Side-chain variants of a nanobody against a PilT domain protein

The site on this PilT domain protein from Actinomycetota mixes hydrophobic, polar and charged groups across helices and loops. A binder must fit this uneven surface while compensating for the water it strips from polar atoms. All structures and outcomes here are computational predictions, and none has been measured experimentally.

Target sequence: MRLLLDTHVVLWQLSGQRQLGDGARAAIAAAEELAFSVVSYAEIGVKAGVGKLTVPDDLDTHVANAGIRMLGLSAAHGLAVAKLPLHHRDPFDRLLIAQAREEGYTLLSADRRVRAYDVPVLDPLT

Starting nanobody sequence: DVQLVESGGGLVQPGGSLRLSCAASGFTFSPNMMGWFRQAPGKEREFIGAISGSGSIIYYEVSEKGRFTISRDNSKNTLYLQMNSLRPEDTAVYYCAAVRLSYDTVDVDYWGQGTLVTVSS

Predicted starting complex, target first:
Amino acid sequence: MRLLLDTHVVLWQLSGQRQLGDGARAAIAAAEELAFSVVSYAEIGVKAGVGKLTVPDDLDTHVANAGIRMLGLSAAHGLAVAKLPLHHRDPFDRLLIAQAREEGYTLLSADRRVRAYDVPVLDPLT
Amino acid sequence: DVQLVESGGGLVQPGGSLRLSCAASGFTFSPNMMGWFRQAPGKEREFIGAISGSGSIIYYEVSEKGRFTISRDNSKNTLYLQMNSLRPEDTAVYYCAAVRLSYDTVDVDYWGQGTLVTVSS
């Protein structure tokens, strides 16, 4: 299973939070690939710039050291967003959904609105 | 028994500052995400923000551009809220909580007792 971790999952997982459920821990341990998108870094940067989020300066190093691959953004990913229904208005989440669909990832996300899309989703809380 | 006890509330003039404290007992403090809520008279309880167990990640729902700062001291089992440039609209009962975040929900495991902050104008 190839997992694309959403922004929330990586931030709280790397901070040592105990929110990740046993099933999700097992899926991460058994995954063929763990990925974290440059789109999530853009989301973090936007939120930090407006004062909504504080993260460690070396977050990217922590992500890489956890064995999580950085997923780049392609033109195909960007254009695929236009084909998504309007269940979710957040452009960062829509880009993640588009990337997961285009690249064949299962998305690890607790966001209930993501489940309205045609993309495999695992619940990080179970 | 889990207890979250807020202190540091009181009467303050507009433009003033307060530092709220929340003393935690009855559970393991350091791995738990902690957060602050407030409830103004006649309004629903509002999530302010949360801080990760290590303190390395801080999220603010009420984005007042640095007026409020959440911090914690795990050696003292204490959560803090520094509030600066206070306005009459900040008048509320402030609650400490042990929380779990998702994108569209904040789940509260334990609530504090609350402390009243009054900003008189």

Residues are numbered sequentially along each chain, not by an antibody scheme. Each trial mutates the working design, initially the starting nanobody, and is compared with it.

Trial 1 changes serine 52 to valine and isoleucine 58 to leucine, both in the binder's CDR2 loop. Ser52 grazes target Ser15 and Gln17, while Ile58 shares a backbone hydrogen bond with target Thr54. The variant greatly underperforms in silico and is dropped. It cannot be placed reliably on the target, so no contacts explain the loss.

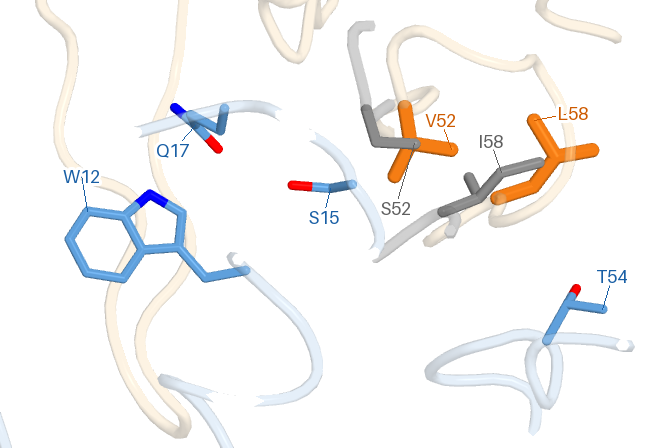
Serine 52 to valine and isoleucine 58 to leucine, with old side chains gray, new ones orange, and target Trp12, Ser15, Gln17 and Thr54 blue. The close-ups each come from a single predicted structure, whose polar contacts are dashed; the text follows the consensus of the predictions, so the two can differ.

Trial 2 changes serine 54 to asparagine and serine 56 to leucine in CDR2. Ser54 lightly touches target Ser15, and Ser56 skims target Thr54, Val55 and Pro56. The result is a better predicted binder and becomes the working design. Asn54 hydrogen-bonds to the backbone of target Leu14, and Leu56 rests against target Pro56 and His62. Elsewhere, binder Ile57 shifts from target Ser15 to Val55, Tyr59 meets target Leu53, and Tyr103 bonds to the backbone of target Ala110. Longer polar reach and added hydrophobic burial may both contribute.

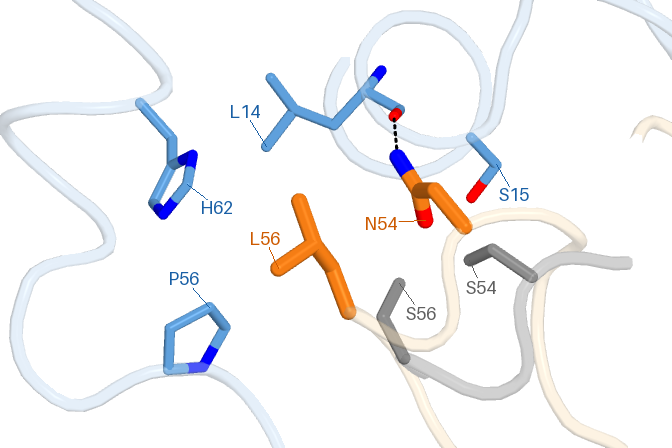
Serine 54 to asparagine and serine 56 to leucine, with target Leu14, Ser15, Pro56 and His62.

Trial 3 changes leucine 101 to isoleucine and serine 102 to threonine in CDR3. Both original residues brush target Trp12, and Leu101 also brushes target Gln19. Predicted binding is about the same, and neither mutation is kept. The Ile101 backbone hydrogen-bonds to target Trp12 and Gln19, and Thr102 leans on that tryptophan, without evident benefit.

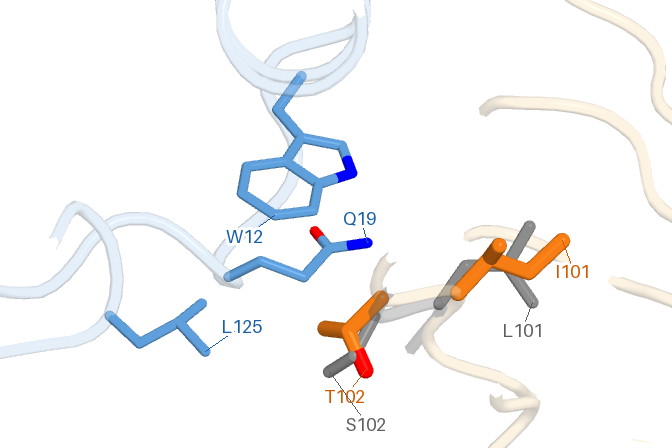
Leucine 101 to isoleucine and serine 102 to threonine, with target Trp12, Gln19 and Leu125.

Trial 4 changes proline 31 to serine in CDR1 and aspartate 107 to glutamate in CDR3. Pro31 grazes target Arg18, while Asp107 has no stable partner. The variant performs comparably in silico and is set aside. Neither new residue steadily engages the target, which may explain the indifference, although binder Tyr103 loses contact with target Asp111.

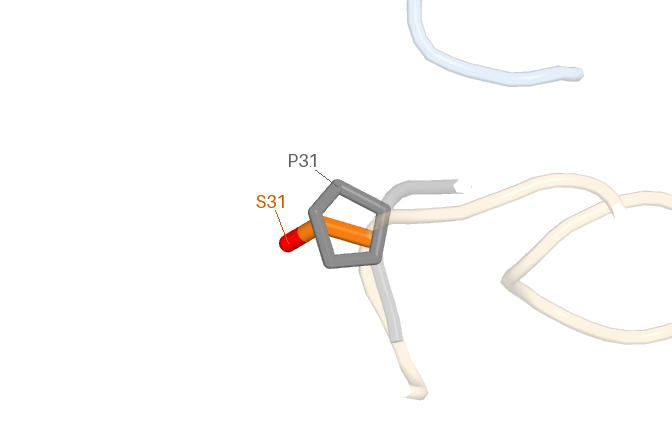
Proline 31 to serine, with no target residue near enough to draw.

Trial 5 changes proline 31 to aspartate, again replacing the light contact with target Arg18. Expected affinity is essentially unchanged, so proline stays. Despite its complementary charge, Asp31 forms no lasting pair with that arginine.

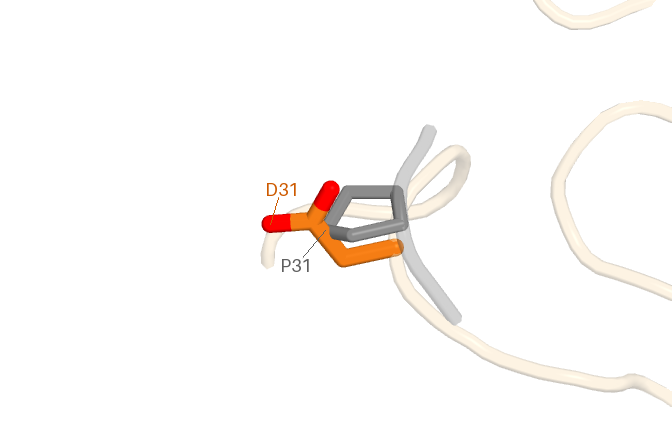
Proline 31 to aspartate, with no target residue in drawing range.

Trial 6 changes tyrosine 59 to methionine in CDR2, where the ring lies against target Leu11 and Leu53. The mutation is expected to reduce affinity and is rejected. Met59 retains only the contact with target Leu53, and binder Leu56 loses target His62. A broad ring probably spans the leucines better than a narrow, flexible chain.

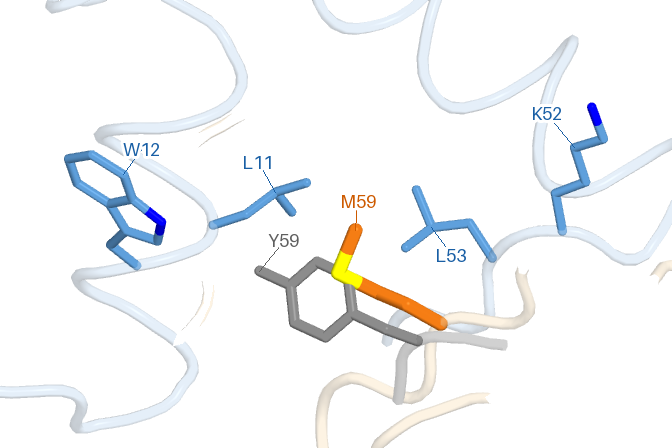
Tyrosine 59 to methionine, with target Leu11, Trp12, Lys52 and Leu53.

Trial 7 changes glycine 53 to alanine, at a CDR2 position without persistent target contact. This variant outperforms the working design in silico and replaces it. Ala53 makes a backbone-to-backbone hydrogen bond with target Ser15, and both touches target Gln17 and bonds to it through the alanine backbone. Binder Asn54 gains a backbone bond to target Ser15 and contact with target Gly16, though Leu56 loses target His62. The methyl group plausibly restricts a flexible loop to a shape suited to these bonds.

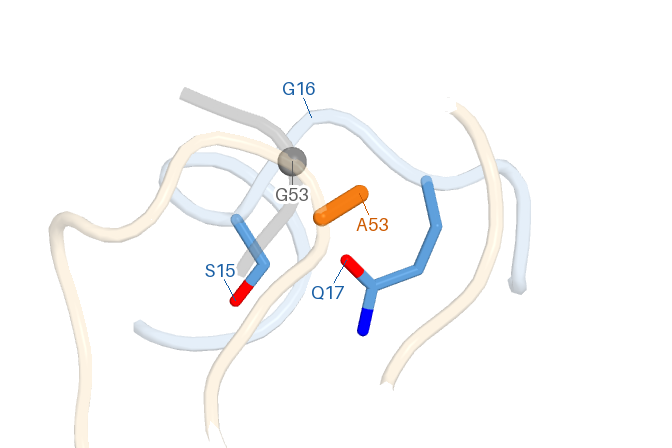
Glycine 53 to alanine, with target Ser15, Gly16 and Gln17.

Trial 8 changes proline 31 to threonine and asparagine 54 to threonine. Pro31 now brushes target Gln17, while Asn54 hydrogen-bonds to the target backbone at Leu14 and Ser15 and nestles against Ser15 and Gly16. By the model, the variant is far less likely to bind, and it is discarded. Thr31 grazes target Gly16, Thr54 keeps only the bond to target Leu14, and binder Ala53 loses target Gln17. Short, branched threonine probably cannot reproduce the amide's network, though its effect is not isolated.

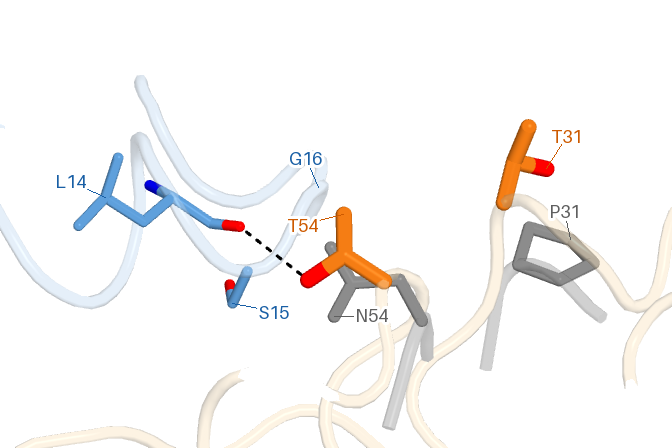
Proline 31 to threonine and asparagine 54 to threonine, with target Leu14, Ser15 and Gly16.

Trial 9 changes asparagine 54 to threonine and, in CDR3, tyrosine 103 to methionine. Asn54 holds target Leu14 through Gly16. Tyr103 contacts target Asp6, His8, Trp12, Ala110 and Asp111, hydrogen-bonding to Asp6 and the Ala110 backbone. The pair gives a much poorer predicted binder and is dropped. Thr54 makes only glancing contacts, and binder Ala53 loses its bond to target Gln17. Met103 still touches target His8, Ala110 and Asp111 but lacks a hydroxyl. Lost hydrogen bonds in either loop could be responsible.

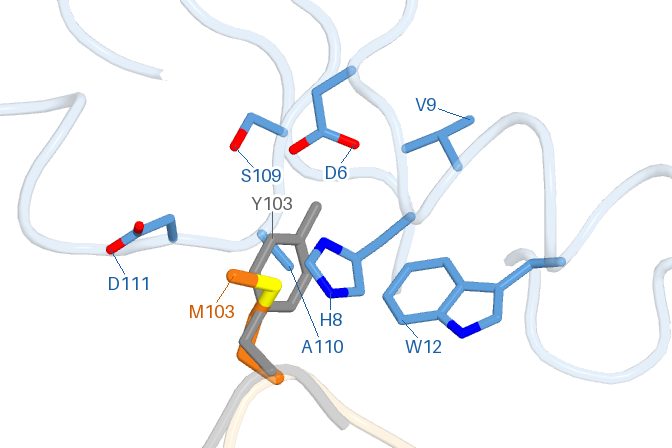
Tyrosine 103 to methionine, with target residues including Asp6, His8, Trp12, Ala110 and Asp111.

Trial 10 changes proline 31 to serine and asparagine 32 to aspartate in CDR1. Pro31 skims target Gln17, and Asn32 has no regular target partner. Together the mutations are expected to enhance affinity, and both enter the working design. Ser31 skims the same glutamine and Asp32 makes no stable contact, so the contacts leave the gain unexplained.

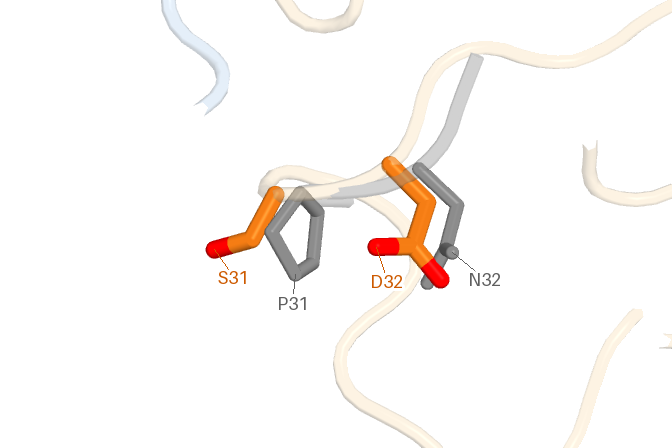
Proline 31 to serine and asparagine 32 to aspartate, with no target residue close enough to show.

Trial 11 changes asparagine 54 to proline and leucine 56 to phenylalanine. Asn54 bonds to target Leu14 and Ser15, and Leu56 covers target Pro56. In silico the variant underperforms badly, and it is not kept. Phe56 still covers that proline, but Pro54 merely rests on target Ser15. Binder Ala53 loses target Gln17 and Ile57 loses target Val55, while Asp32 gains a salt bridge to target Arg18. Proline's inability to donate hydrogen bonds is a likely contributor.

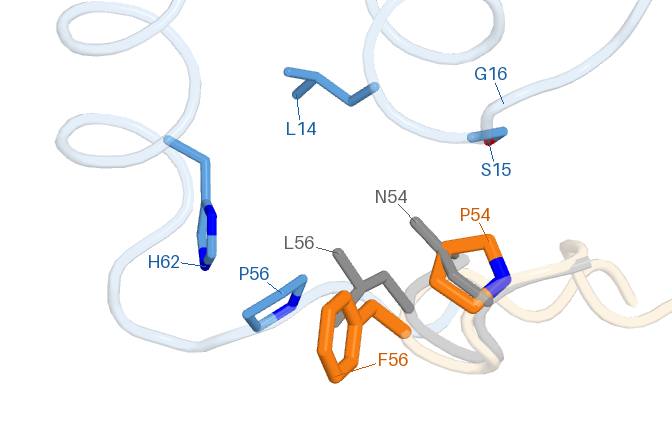
Asparagine 54 to proline and leucine 56 to phenylalanine, with target Leu14, Ser15, Gly16, Pro56 and His62.

Trial 12 changes alanine 53 to leucine and leucine 56 to isoleucine. Ala53 bonds to target Ser15 and Gln17, while Leu56 touches target Pro56. A large reduction in affinity is expected, and the working design stands. Ile56 preserves its contact. Leu53 lies against target Gly16 and Gln17 without alanine's hydrogen bonds, and binder Asn54 loses its backbone pairing with target Ser15. Bulk at position 53 may push the loop out of register.

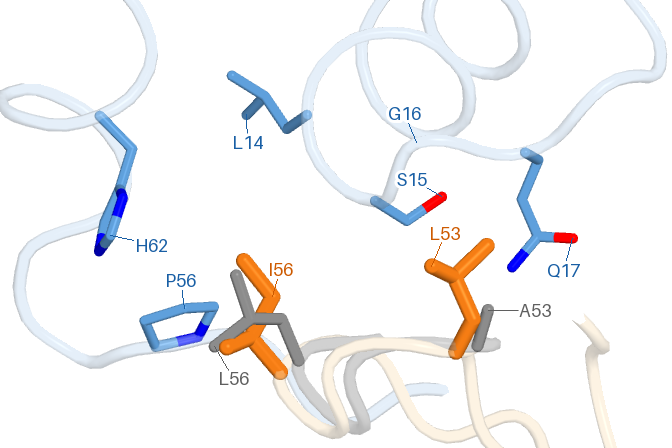
Alanine 53 to leucine and leucine 56 to isoleucine, with target Leu14 through Gln17, Pro56 and His62.

Trial 13 changes serine 31 to alanine and isoleucine 58 to valine. Ser31 brushes target Gln17, and Ile58 sits against target Thr54, their backbones hydrogen-bonded. The model finds the variant about equally likely to bind, and it is not adopted. Both replacements preserve these contacts, suggesting that the serine hydroxyl and isoleucine's extra carbon add little.

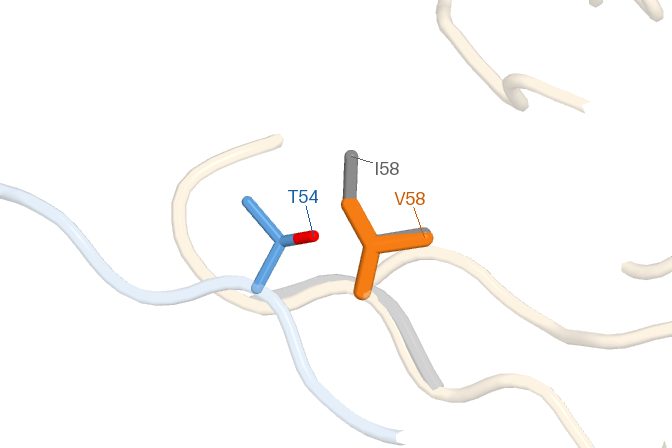
Isoleucine 58 to valine, with target Thr54.

Trial 14 changes aspartate 32 to asparagine and serine 102 to threonine. Asp32 lacks a steady partner, while Ser102 grazes target Trp12 and Gln19. The variant roughly matches the working design in silico and is set aside. Asn32 stays unengaged, and Thr102 adds only a faint contact with target Leu125. The charge at position 32 therefore seems dispensable, at least alongside Thr102.

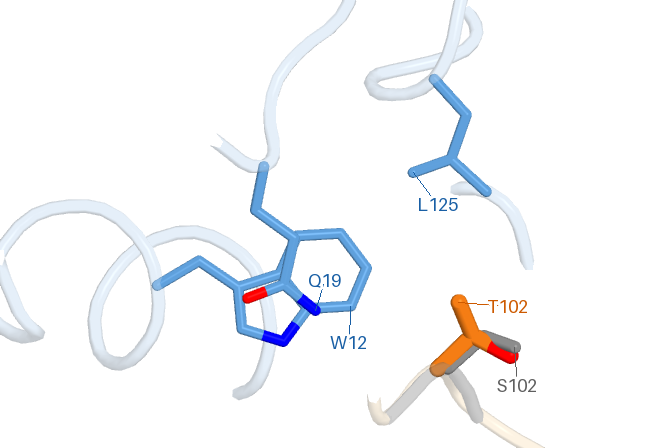
Serine 102 to threonine, with target Trp12, Gln19 and Leu125.

Trial 15 changes serine 52 to isoleucine and tyrosine 103 to tryptophan. Ser52 abuts target Ser15, and Tyr103 bonds to target Asp6 and Ala110. This is a far poorer predicted binder and is rejected. Ile52 still meets target Ser15, while Trp103 keeps most of tyrosine's neighbors but loses its hydrogen bonds and target Trp12. Binder Ala53 touches target Ser15 but no longer bonds to it or to Gln17. Binder Asp32 and Arg100 gain contacts with target Arg18 and Gln19, respectively. Crowding in CDR2, loss of the tyrosine hydroxyl, or both may outweigh those gains.

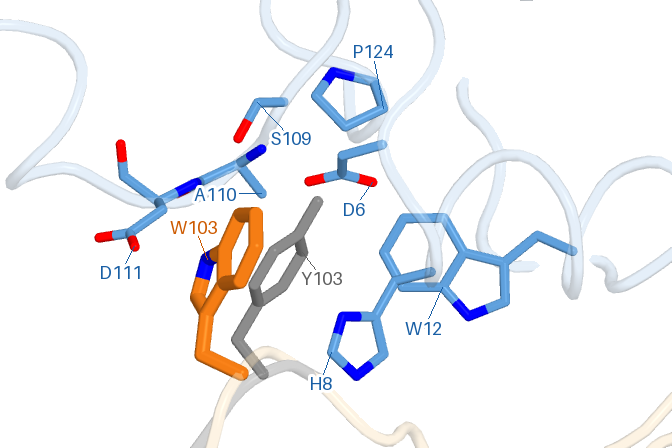
Tyrosine 103 to tryptophan, with target residues including Asp6, His8, Trp12, Ala110 and Asp111.

Trial 16 changes tyrosine 59 to valine and tyrosine 103 to asparagine. Tyr59 leans on target Leu53, and Tyr103 sits among target Asp6, His8, Trp12, Ala110 and Asp111. The mutations are expected to reduce affinity sharply, and neither is retained. Both replacements make only marginal contacts, and binder Ala53 loses its backbone bond with target Ser15. The shorter side chains probably cannot reach the surfaces the rings cover.

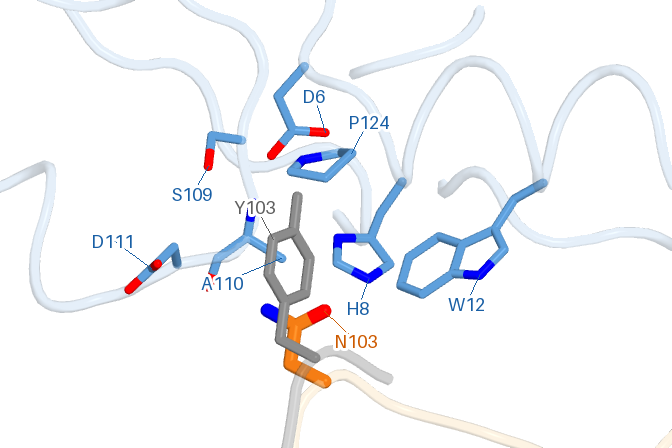
Tyrosine 103 to asparagine, with target residues including Asp6, His8, Trp12, Ala110 and Asp111.

Trial 17 changes asparagine 54 to threonine and isoleucine 58 to valine. Asn54 engages target Leu14 through Gly16, and Ile58 pairs with target Thr54. The variant underperforms by a wide margin in silico and is dropped. Val58 keeps the backbone bond but not the packing, and Thr54 only skims target Leu14 and Ser15. Binder Ala53 loses target Gln17, while Asp32 gains a salt bridge to target Arg18. Because Val58 is tolerated in trial 13, losing the asparagine is the likelier cause.

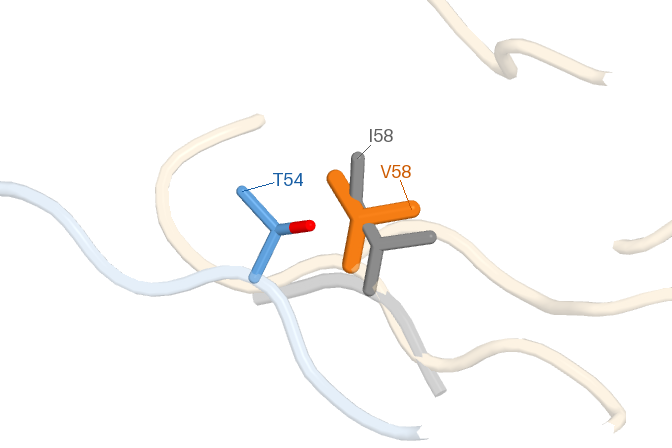
Isoleucine 58 to valine, with target Thr54.

The best design overall comes from trial 10. It carries Ser31, Asp32, Ala53, Asn54 and Leu56, has a confidently modelled interface, and is a far better predicted binder than the start.

Final nanobody sequence: DVQLVESGGGLVQPGGSLRLSCAASGFTFSSDMMGWFRQAPGKEREFIGAISANGLIIYYEVSEKGRFTISRDNSKNTLYLQMNSLRPEDTAVYYCAAVRLSYDTVDVDYWGQGTLVTVSS

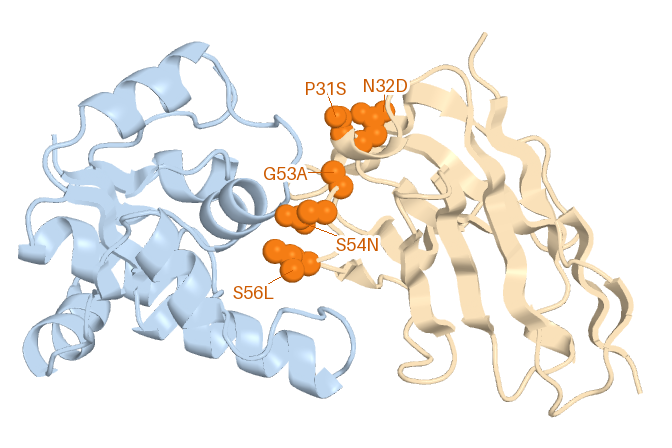
The final complex, with the target pale blue, the binder pale orange, and side chains that differ from the start as orange spheres.

The predictions favor a binder whose CDR2 hydrogen-bonds closely to target Leu14 through Gln17. Alanine suits binder position 53, and asparagine suits 54. Every variant with valine or isoleucine replacing Ser52, leucine at 53, or threonine or proline at 54 fares much worse, although each carries a second mutation. Along target Lys52 through Pro56, the favored interface combines hydrophobic contacts from binder Leu56, Ile57 and Tyr59 with backbone pairing from Ile58 and framework Tyr60. Position 58 tolerates valine, whereas 59 prefers its aromatic ring.

In CDR3, the predictions favor Tyr103, whose ring and hydroxyl suit the mixed surface around target Asp6, His8, Trp12 and Ala110. Methionine, tryptophan and asparagine there appear only in much poorer double mutants. Binder positions 31, 32, 101, 102 and 107 seem more permissive. The changes to avoid are those that sacrifice the hydrogen bonds of Ala53, Asn54 or Tyr103, even when a salt bridge to target Arg18 appears in exchange.